Designing a nanobody against the GntR HTH regulatory protein from Clostridia

Target sequence: MLKFDPNIPVYLQIMEFLKKRIASGNLQPGEKLSSVREMAQMFGVNPNTIQRVLQELERENLIFTERGIGNFVTKDERVIAKMREEMAAKMIEDFIKSMNDIGFSDKEIIQLLEKKIKKEG

Starting nanobody, numbered sequentially like the target: QVQLQESGGGLVQAGGSLRLSCAASGTILAHNRNGWYRQAPGKEREFVATIGIFGSTKYADSVKGRFTISRDNAKNTVYLQMNSLKPEDTAVYYCAVFENPRRGYNYWGQGTQVTVSS

Predicted starting complex, target first:
């Protein structure tokens, strides 16, 4: 069962879980998702939460619905690539803000990242 | 730290059955794609079966209809039910968890020997 951060809306955390799996290929293009009821049981949440998650993922074109059959991961790998880029941009934005909050300038952040990446490379 | 433990291997006559188990700590199996692979002496490791996060399954052509992959999330265990075993199924069977298939970041068990005699 996924453990939820009480400071973040649950439906957003489930969306993040699923988006990460789509981005990594753990959920493959065209793969069928569980039913609303089954996903609600899996995540330990109300079915309405899962309905919200699926509506939002479909609005973002990350899943599609085949009436009477179920929900599926998009087959459009360009949409998946765009989502991955947007997730990366968000992570970078949050990272920069956090570093600025403890007193690092943008220039210092770049220098630290270059050192860290070179040391690991 | 992820550790995978296979069990259930052994010696069986052709036509017989075995059930392999793979247990893991935490939620690694429930949150990722799992699989079974096998390696016969002198051959490369080959795909046997995989199960997705939501239960979708795929099988190698050589085992379709005879083998069934399943997962029990409450026990954090993945299974391979092997029926109608043939001598050519003789191999070491490995459990795998695919945390990041895009980057090749995966976990493997130590393997369990399956020997099918004529």
């Amino acid at each position: 069962m996924l453990k939820f951060d009480p400071n973040i809306p649950v439906y957003l955390q489930i969306m993040e879980f699923l988006k990460k799996r789509i981005a990594s290929g753990n959920l493959q293009p065209g793969e069928k998702l569980s039913s609303v009821r089954e996903m609600a049981q899996m995540f330990g949440v109300n079915p309405n939460t899962i309905q919200r998650v699926l509506q939002e993922l479909e609005r973002e074109n990350l899943i599609f619905t085949e009436r009477g059959i179920g929900n599926f991961v998009t087959k459009d790998e360009r949409v998946i690539a765009k989502m991955r880029e947007e997730m990366a941009a968000k992570m970078i934005e949050d990272f920069i803000k956090s570093m600025n909050d403890i007193g690092f300038s943008d220039k210092e952040i770049i220098q630290l990242l270059e050192k860290k990446i070179k040391k690991e490379g | 730290q992820v550790q995978l433990q296979e069990s259930g291997g052994g010696l069986v006559q052709a036509g017989g059955s075995l059930r392999l188990s793979c247990a893991a700590s935490g939620t690694i199996l429930a949150h990722n794609r799992n699989g079974w692979y096998r390696q016969a002496p002198g051959k490369e490791r080959e795909f046997v079966a995989t199960i997705g996060i939501f239960g979708s399954t795929k099988y190698a052509d050589s085992v379709k209809g005879r083998f069934t992959i399943s997962r029990d999330n409450a026990k954090n265990t993945v299974y391979l039910q092997m029926n109608s075993l043939k001598p050519e199924d003789t191999a070491v069977y490995y459990c795998a968890v695919f945390e990041n298939p895009r980057r090749g970041y995966n976990y493997w068990g130590q393997g369990t020997q399956v020997t099918v005699s004529s």

All the structures and outcomes here are predicted by computation, and none has been measured.

1. We begin with N32Q, G52L and S56N in the binder, and the design ranks lower than the start. Q32 loses the hydrogen bond to the target's N26. L52 packs against the target's E31, but N56 trades its bond to E31 for one to the target's K32 backbone, and the binder's R33 loses its salt bridge to E31. The added packing apparently cannot replace these polar links.

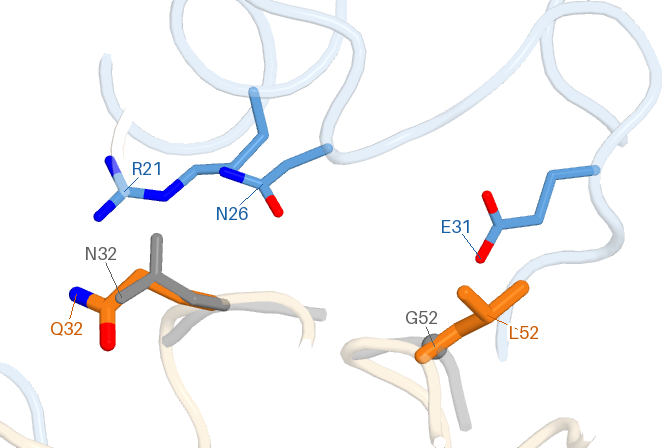
N32Q and G52L near target residues R21, N26 and E31, with old side chains gray, new ones orange and the target blue. Dashes in these pictures mark polar contacts in a single prediction; a bond that most other predictions lack is treated as absent in the text.

2. With H31L in CDR1 and E99I in CDR3, the modelled interface improves, and this becomes the running best. Both positions keep their contacts: L31 lies against the target's F17 and hydrogen-bonds to its R21 through the backbone, while the I99 backbone still bonds to the target's N26. The binder's R102 moves away from the target's R84, which may ease repulsion between positive charges.

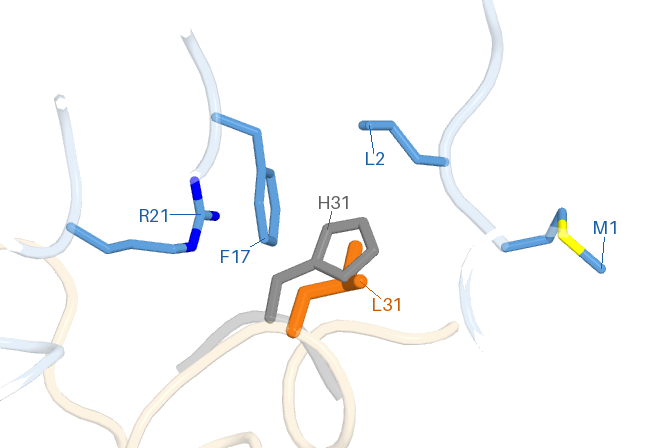
H31L beside target residues M1, F17 and R21.

3. Next come F98L, P101L and R103I, all in CDR3. The design ranks higher and becomes the running best. L98 preserves the backbone bond to the target's N26. Unlike proline, leucine has a backbone NH, and L101 gains a backbone-to-backbone hydrogen bond with the target's S24. I103 removes a positive charge near the target's R84, although the binder's R102 moves back against that residue. The credit cannot be divided among the changes.

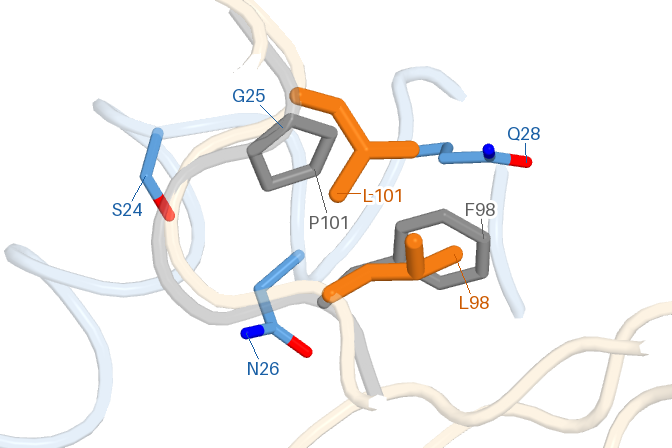
P101L and F98L beside target residues S24, G25 and N26.

4. F54H and N100M give a design that ranks far lower, with no reliable binding pose. In the running best, F54 of CDR2 nestles among the target's L18, L27, L33, S34, M39 and M42, while N100 rests on the target's S24. Histidine is smaller and more polar, probably a poor match for that largely hydrophobic pocket.

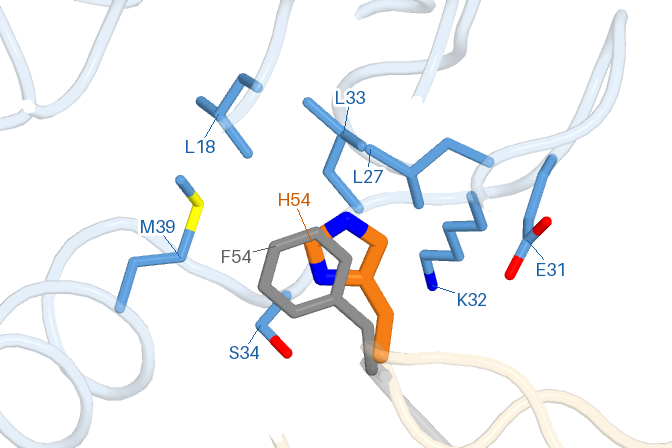
F54H, laid onto the earlier pose, among target residues L18, L27, L33 and M39.

5. The pair L31F and I53F is expected to reduce affinity. F31 makes the same contacts as leucine, and F53 extends from the target's F17 and L27 to its M42 and F43, while the binder's L101 leaves the target's G25. The bulkier rings may shift the fit; touching more of the target does not help here.

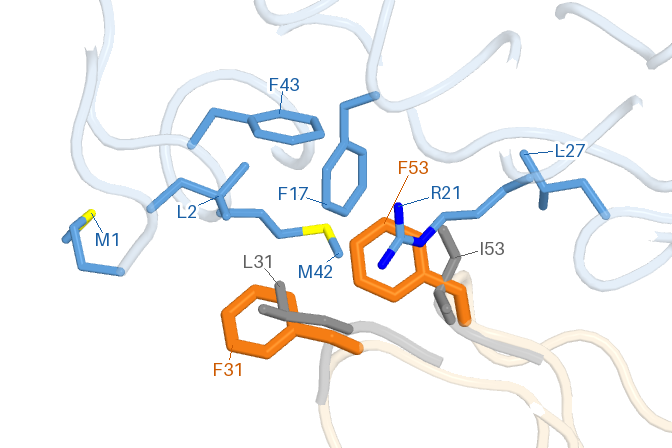
I53F and L31F near target residues F17, L27, M42 and F43.

6. Under F54L, K58L and R102V, the modelled interface deteriorates sharply, and the binder's placement becomes uncertain. The changes remove the ring from the pocket, the lysine that hydrogen-bonds to the target's Q28, and the arginine lying against its R84. Leucine is hydrophobic but may fill the pocket less well.

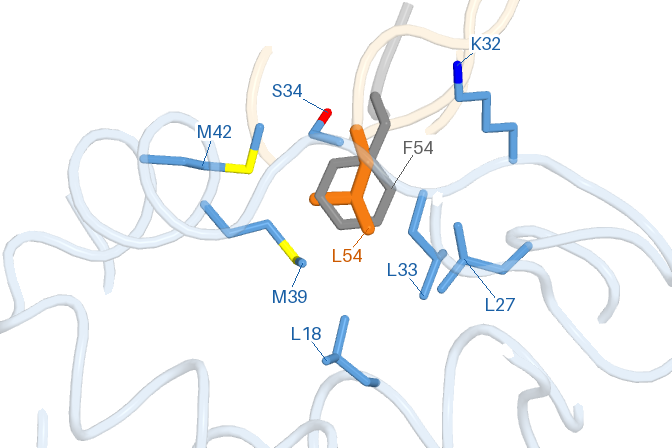
F54L among target residues L18, L27, L33 and M42.

7. Combining L31F with F54Q ranks far lower and yields no trustworthy pose. Design 5 kept its pose with F31, so suspicion falls on Q54, which offers a polar amide to a pocket lined with leucines and methionines.

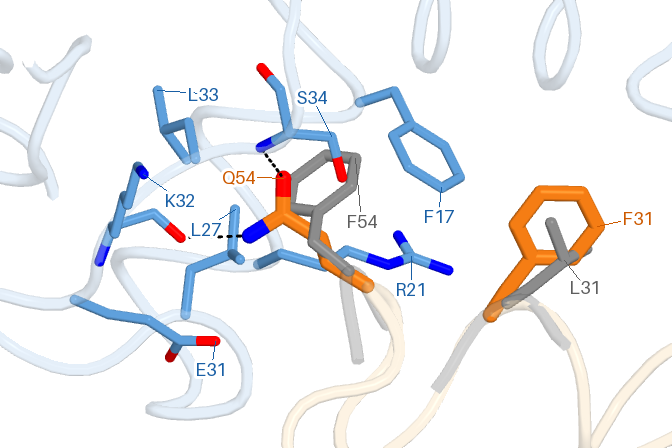
F54Q and L31F with target residues F17, R21, L27 and L33.

8. L31Q and S56T are expected to enhance affinity, and both carry forward into the running best. Q31 keeps the contacts with the target's F17 and R21, and adds a hydrogen bond to its M1 backbone that leucine's side chain cannot make. T56 still packs against the target's E31 but loses serine's hydrogen bond. The new bond to M1 is thus a plausible source of the gain.

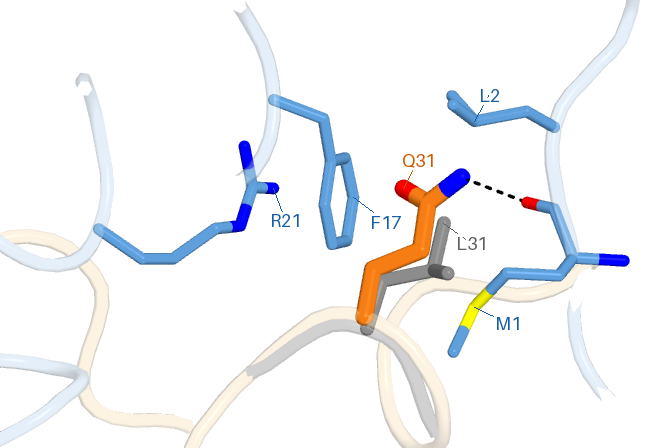
L31Q beside target residues M1, F17 and R21.

9. With L98G and R102L, the design ranks far lower. G98 keeps its backbone bond to the target's N26, but the binder's N32 loses its own bond there. L102 still touches the target's S24 and R84, without the charge repulsion but also without the backbone bond to S24. Flexible glycine may loosen CDR3.

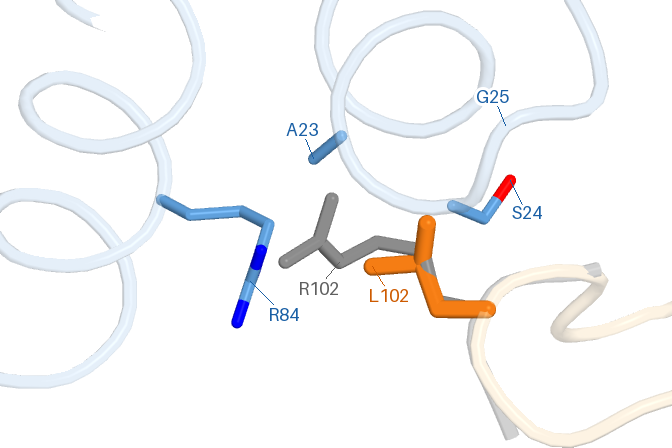
R102L beside target residues S24, G25 and R84.

10. Now we take Q31M and N32S in CDR1, and the modelled interface deteriorates greatly. M31 stays against the target's F17 but loses the hydrogen bonds to its M1 and R21. The shorter S32 only grazes the target's N26. Losing these polar anchors together likely explains the drop.

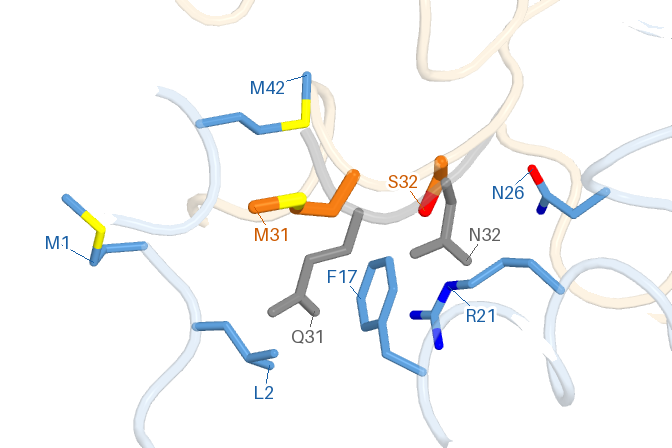
Q31M and N32S near target residues M1, F17, R21 and N26.

11. R33S with I53P ranks far lower, and no convincing pose emerges. R33 had bonded to the target's N26 and formed the salt bridge with its E31, while I53 lay against its R21. Serine cannot supply that charge, and proline may distort the loop next to the binder's F54.

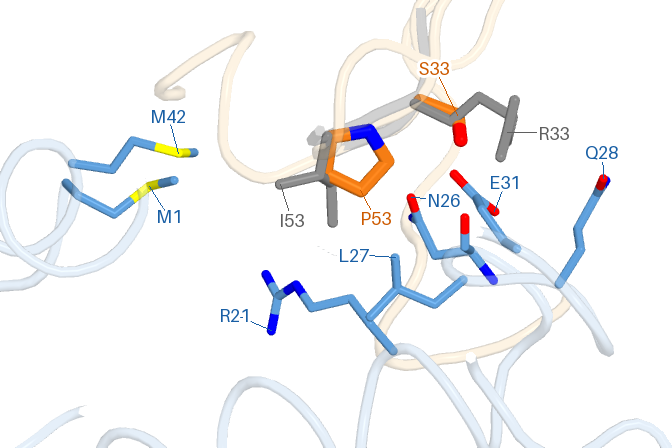
I53P and R33S, laid onto the earlier pose, near target residues R21, N26 and E31.

12. For I99P and R102S, the prediction is greatly reduced affinity, with the pose unresolved. The original residues both bonded through their backbones, I99 to the target's N26 and R102 to its S24. Proline lacks an amide hydrogen and restricts the chain, which could disrupt this pairing.

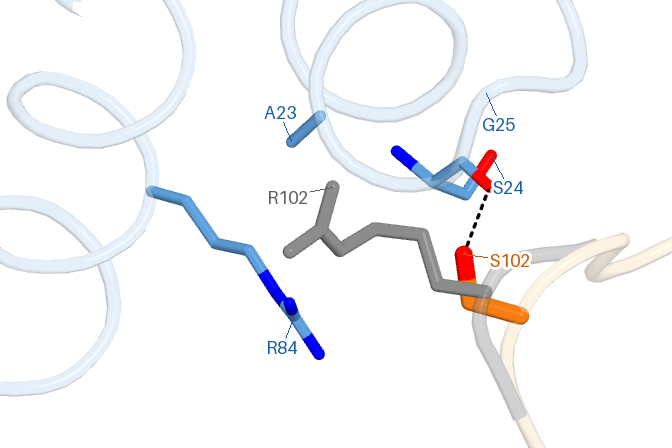
R102S beside target residues S24, G25 and R84.

13. F54Y and L98S produce a design that ranks far lower and cannot be placed with confidence. Tyrosine adds only a hydroxyl, but burying it in the hydrophobic pocket may be costly. Serine also removes hydrophobic bulk where the binder's backbone meets the target's N26, so either change could be responsible.

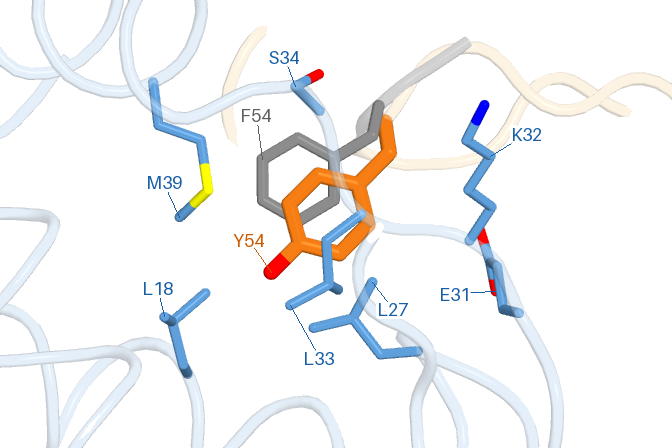
F54Y, laid onto the earlier pose, among target residues L18, L27, L33 and M39.

14. The modelled interface deteriorates with Q31G and R102K. K102 reproduces arginine's contacts with the target's S24 and R84. G31 keeps the backbone bond to the target's R21 but has no side chain to reach its M1 or F17, making it the likelier cause.

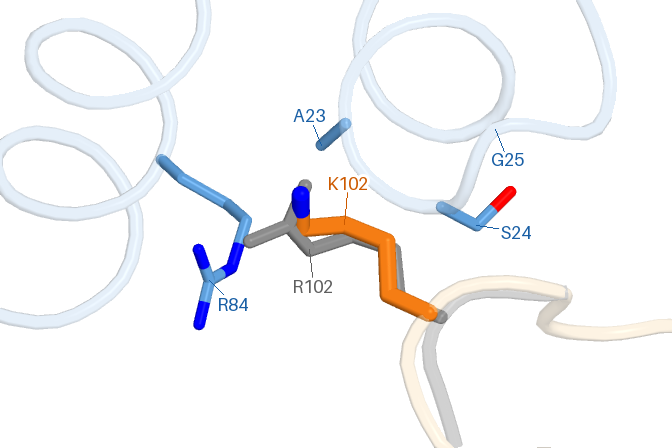
R102K beside target residues S24, G25 and R84.

15. Q31L together with R102Y ranks lower. Returning to leucine sacrifices the hydrogen bond to the target's M1. Y102 lies along the target's A23, S24 and G25, giving up the backbone bond to S24 and the contact with R84. Again, removing the like charge does not make up for what is lost.

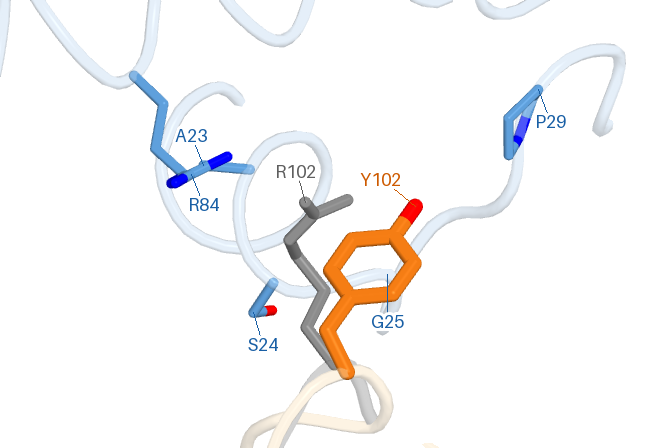
R102Y beside target residues A23, S24, G25 and R84.

16. F54W, N100A and R102V are expected to reduce affinity greatly, and leave no dependable pose. Tryptophan may be too large for the pocket that holds phenylalanine, while the other changes shorten side chains resting on the target's S24.

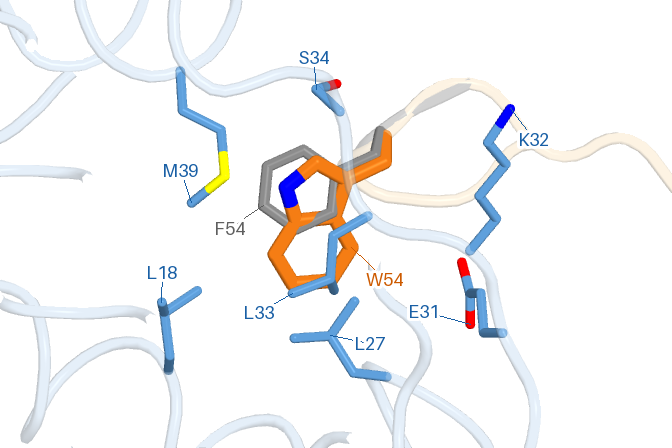
F54W, laid onto the earlier pose, among target residues L18, L27, L33 and M39.

17. With N100H and R102G, the design ranks lower. H100 still rests on the target's S24, but G102 makes no lasting contact. The binder's I99 and L101 also lose their backbone bonds to the target's N26 and S24, suggesting that the changes unsettle this whole stretch of CDR3.

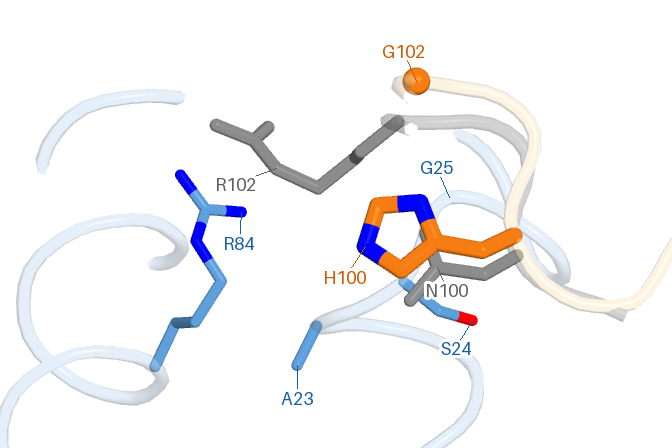
R102G and N100H beside target residues S24, G25 and R84.

18. Under T27K, I53Q and K58T, the modelled interface deteriorates steeply. K27 loses threonine's faint touch on the target's M1, and T58 loses lysine's hydrogen bond to its Q28. Q53 now bonds to the target's R21, and the binder's T56 to the target's K32 backbone, but the binder's Q31 leaves the target's M1 and F17. The new bonds seem poor compensation.

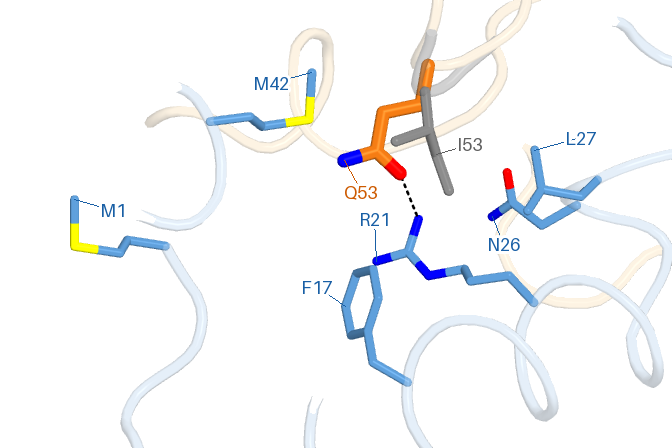
I53Q near target residues M1, F17, R21 and L27.

The best overall is design 8, carrying H31Q, S56T, F98L, E99I, P101L and R103I relative to the start. It ranks far higher than the start, and its predicted interface is moderately confident.

Final sequence: QVQLQESGGGLVQAGGSLRLSCAASGTILAQNRNGWYRQAPGKEREFVATIGIFGTTKYADSVKGRFTISRDNAKNTVYLQMNSLKPEDTAVYYCAVLINLRIGYNYWGQGTQVTVSS

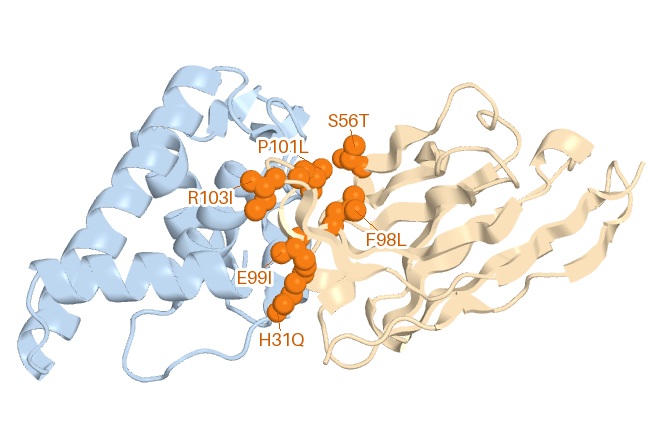
The final complex, with the target pale blue, the binder pale orange and side chains that differ from the start as orange spheres.

So what does this target want? Changes always came in groups, so single-position preferences are inferences. The predictions most clearly favor phenylalanine at binder position 54, in the pocket around the target's L18, L27, L33, M39 and M42. Every design with a smaller, larger or more polar residue there loses its pose.

Around that anchor, they favor polar side chains with the right reach: the binder's Q31 for the target's M1 backbone and F17, N32 for the target's N26, R33 for its E31, and K58 for its Q28. Isoleucine at binder position 53 and threonine at 56 supply modest packing.

In CDR3, the predictions favor leucine or isoleucine at 98, 99 and 101, with backbone bonds to the target's N26 and S24, and keeping N100 and R102 against S24 despite the nearby positive charge of the target's R84. They argue against glycine or proline in this stretch, extra aromatic bulk at binder positions 31 and 53, and trading established polar links for more packing.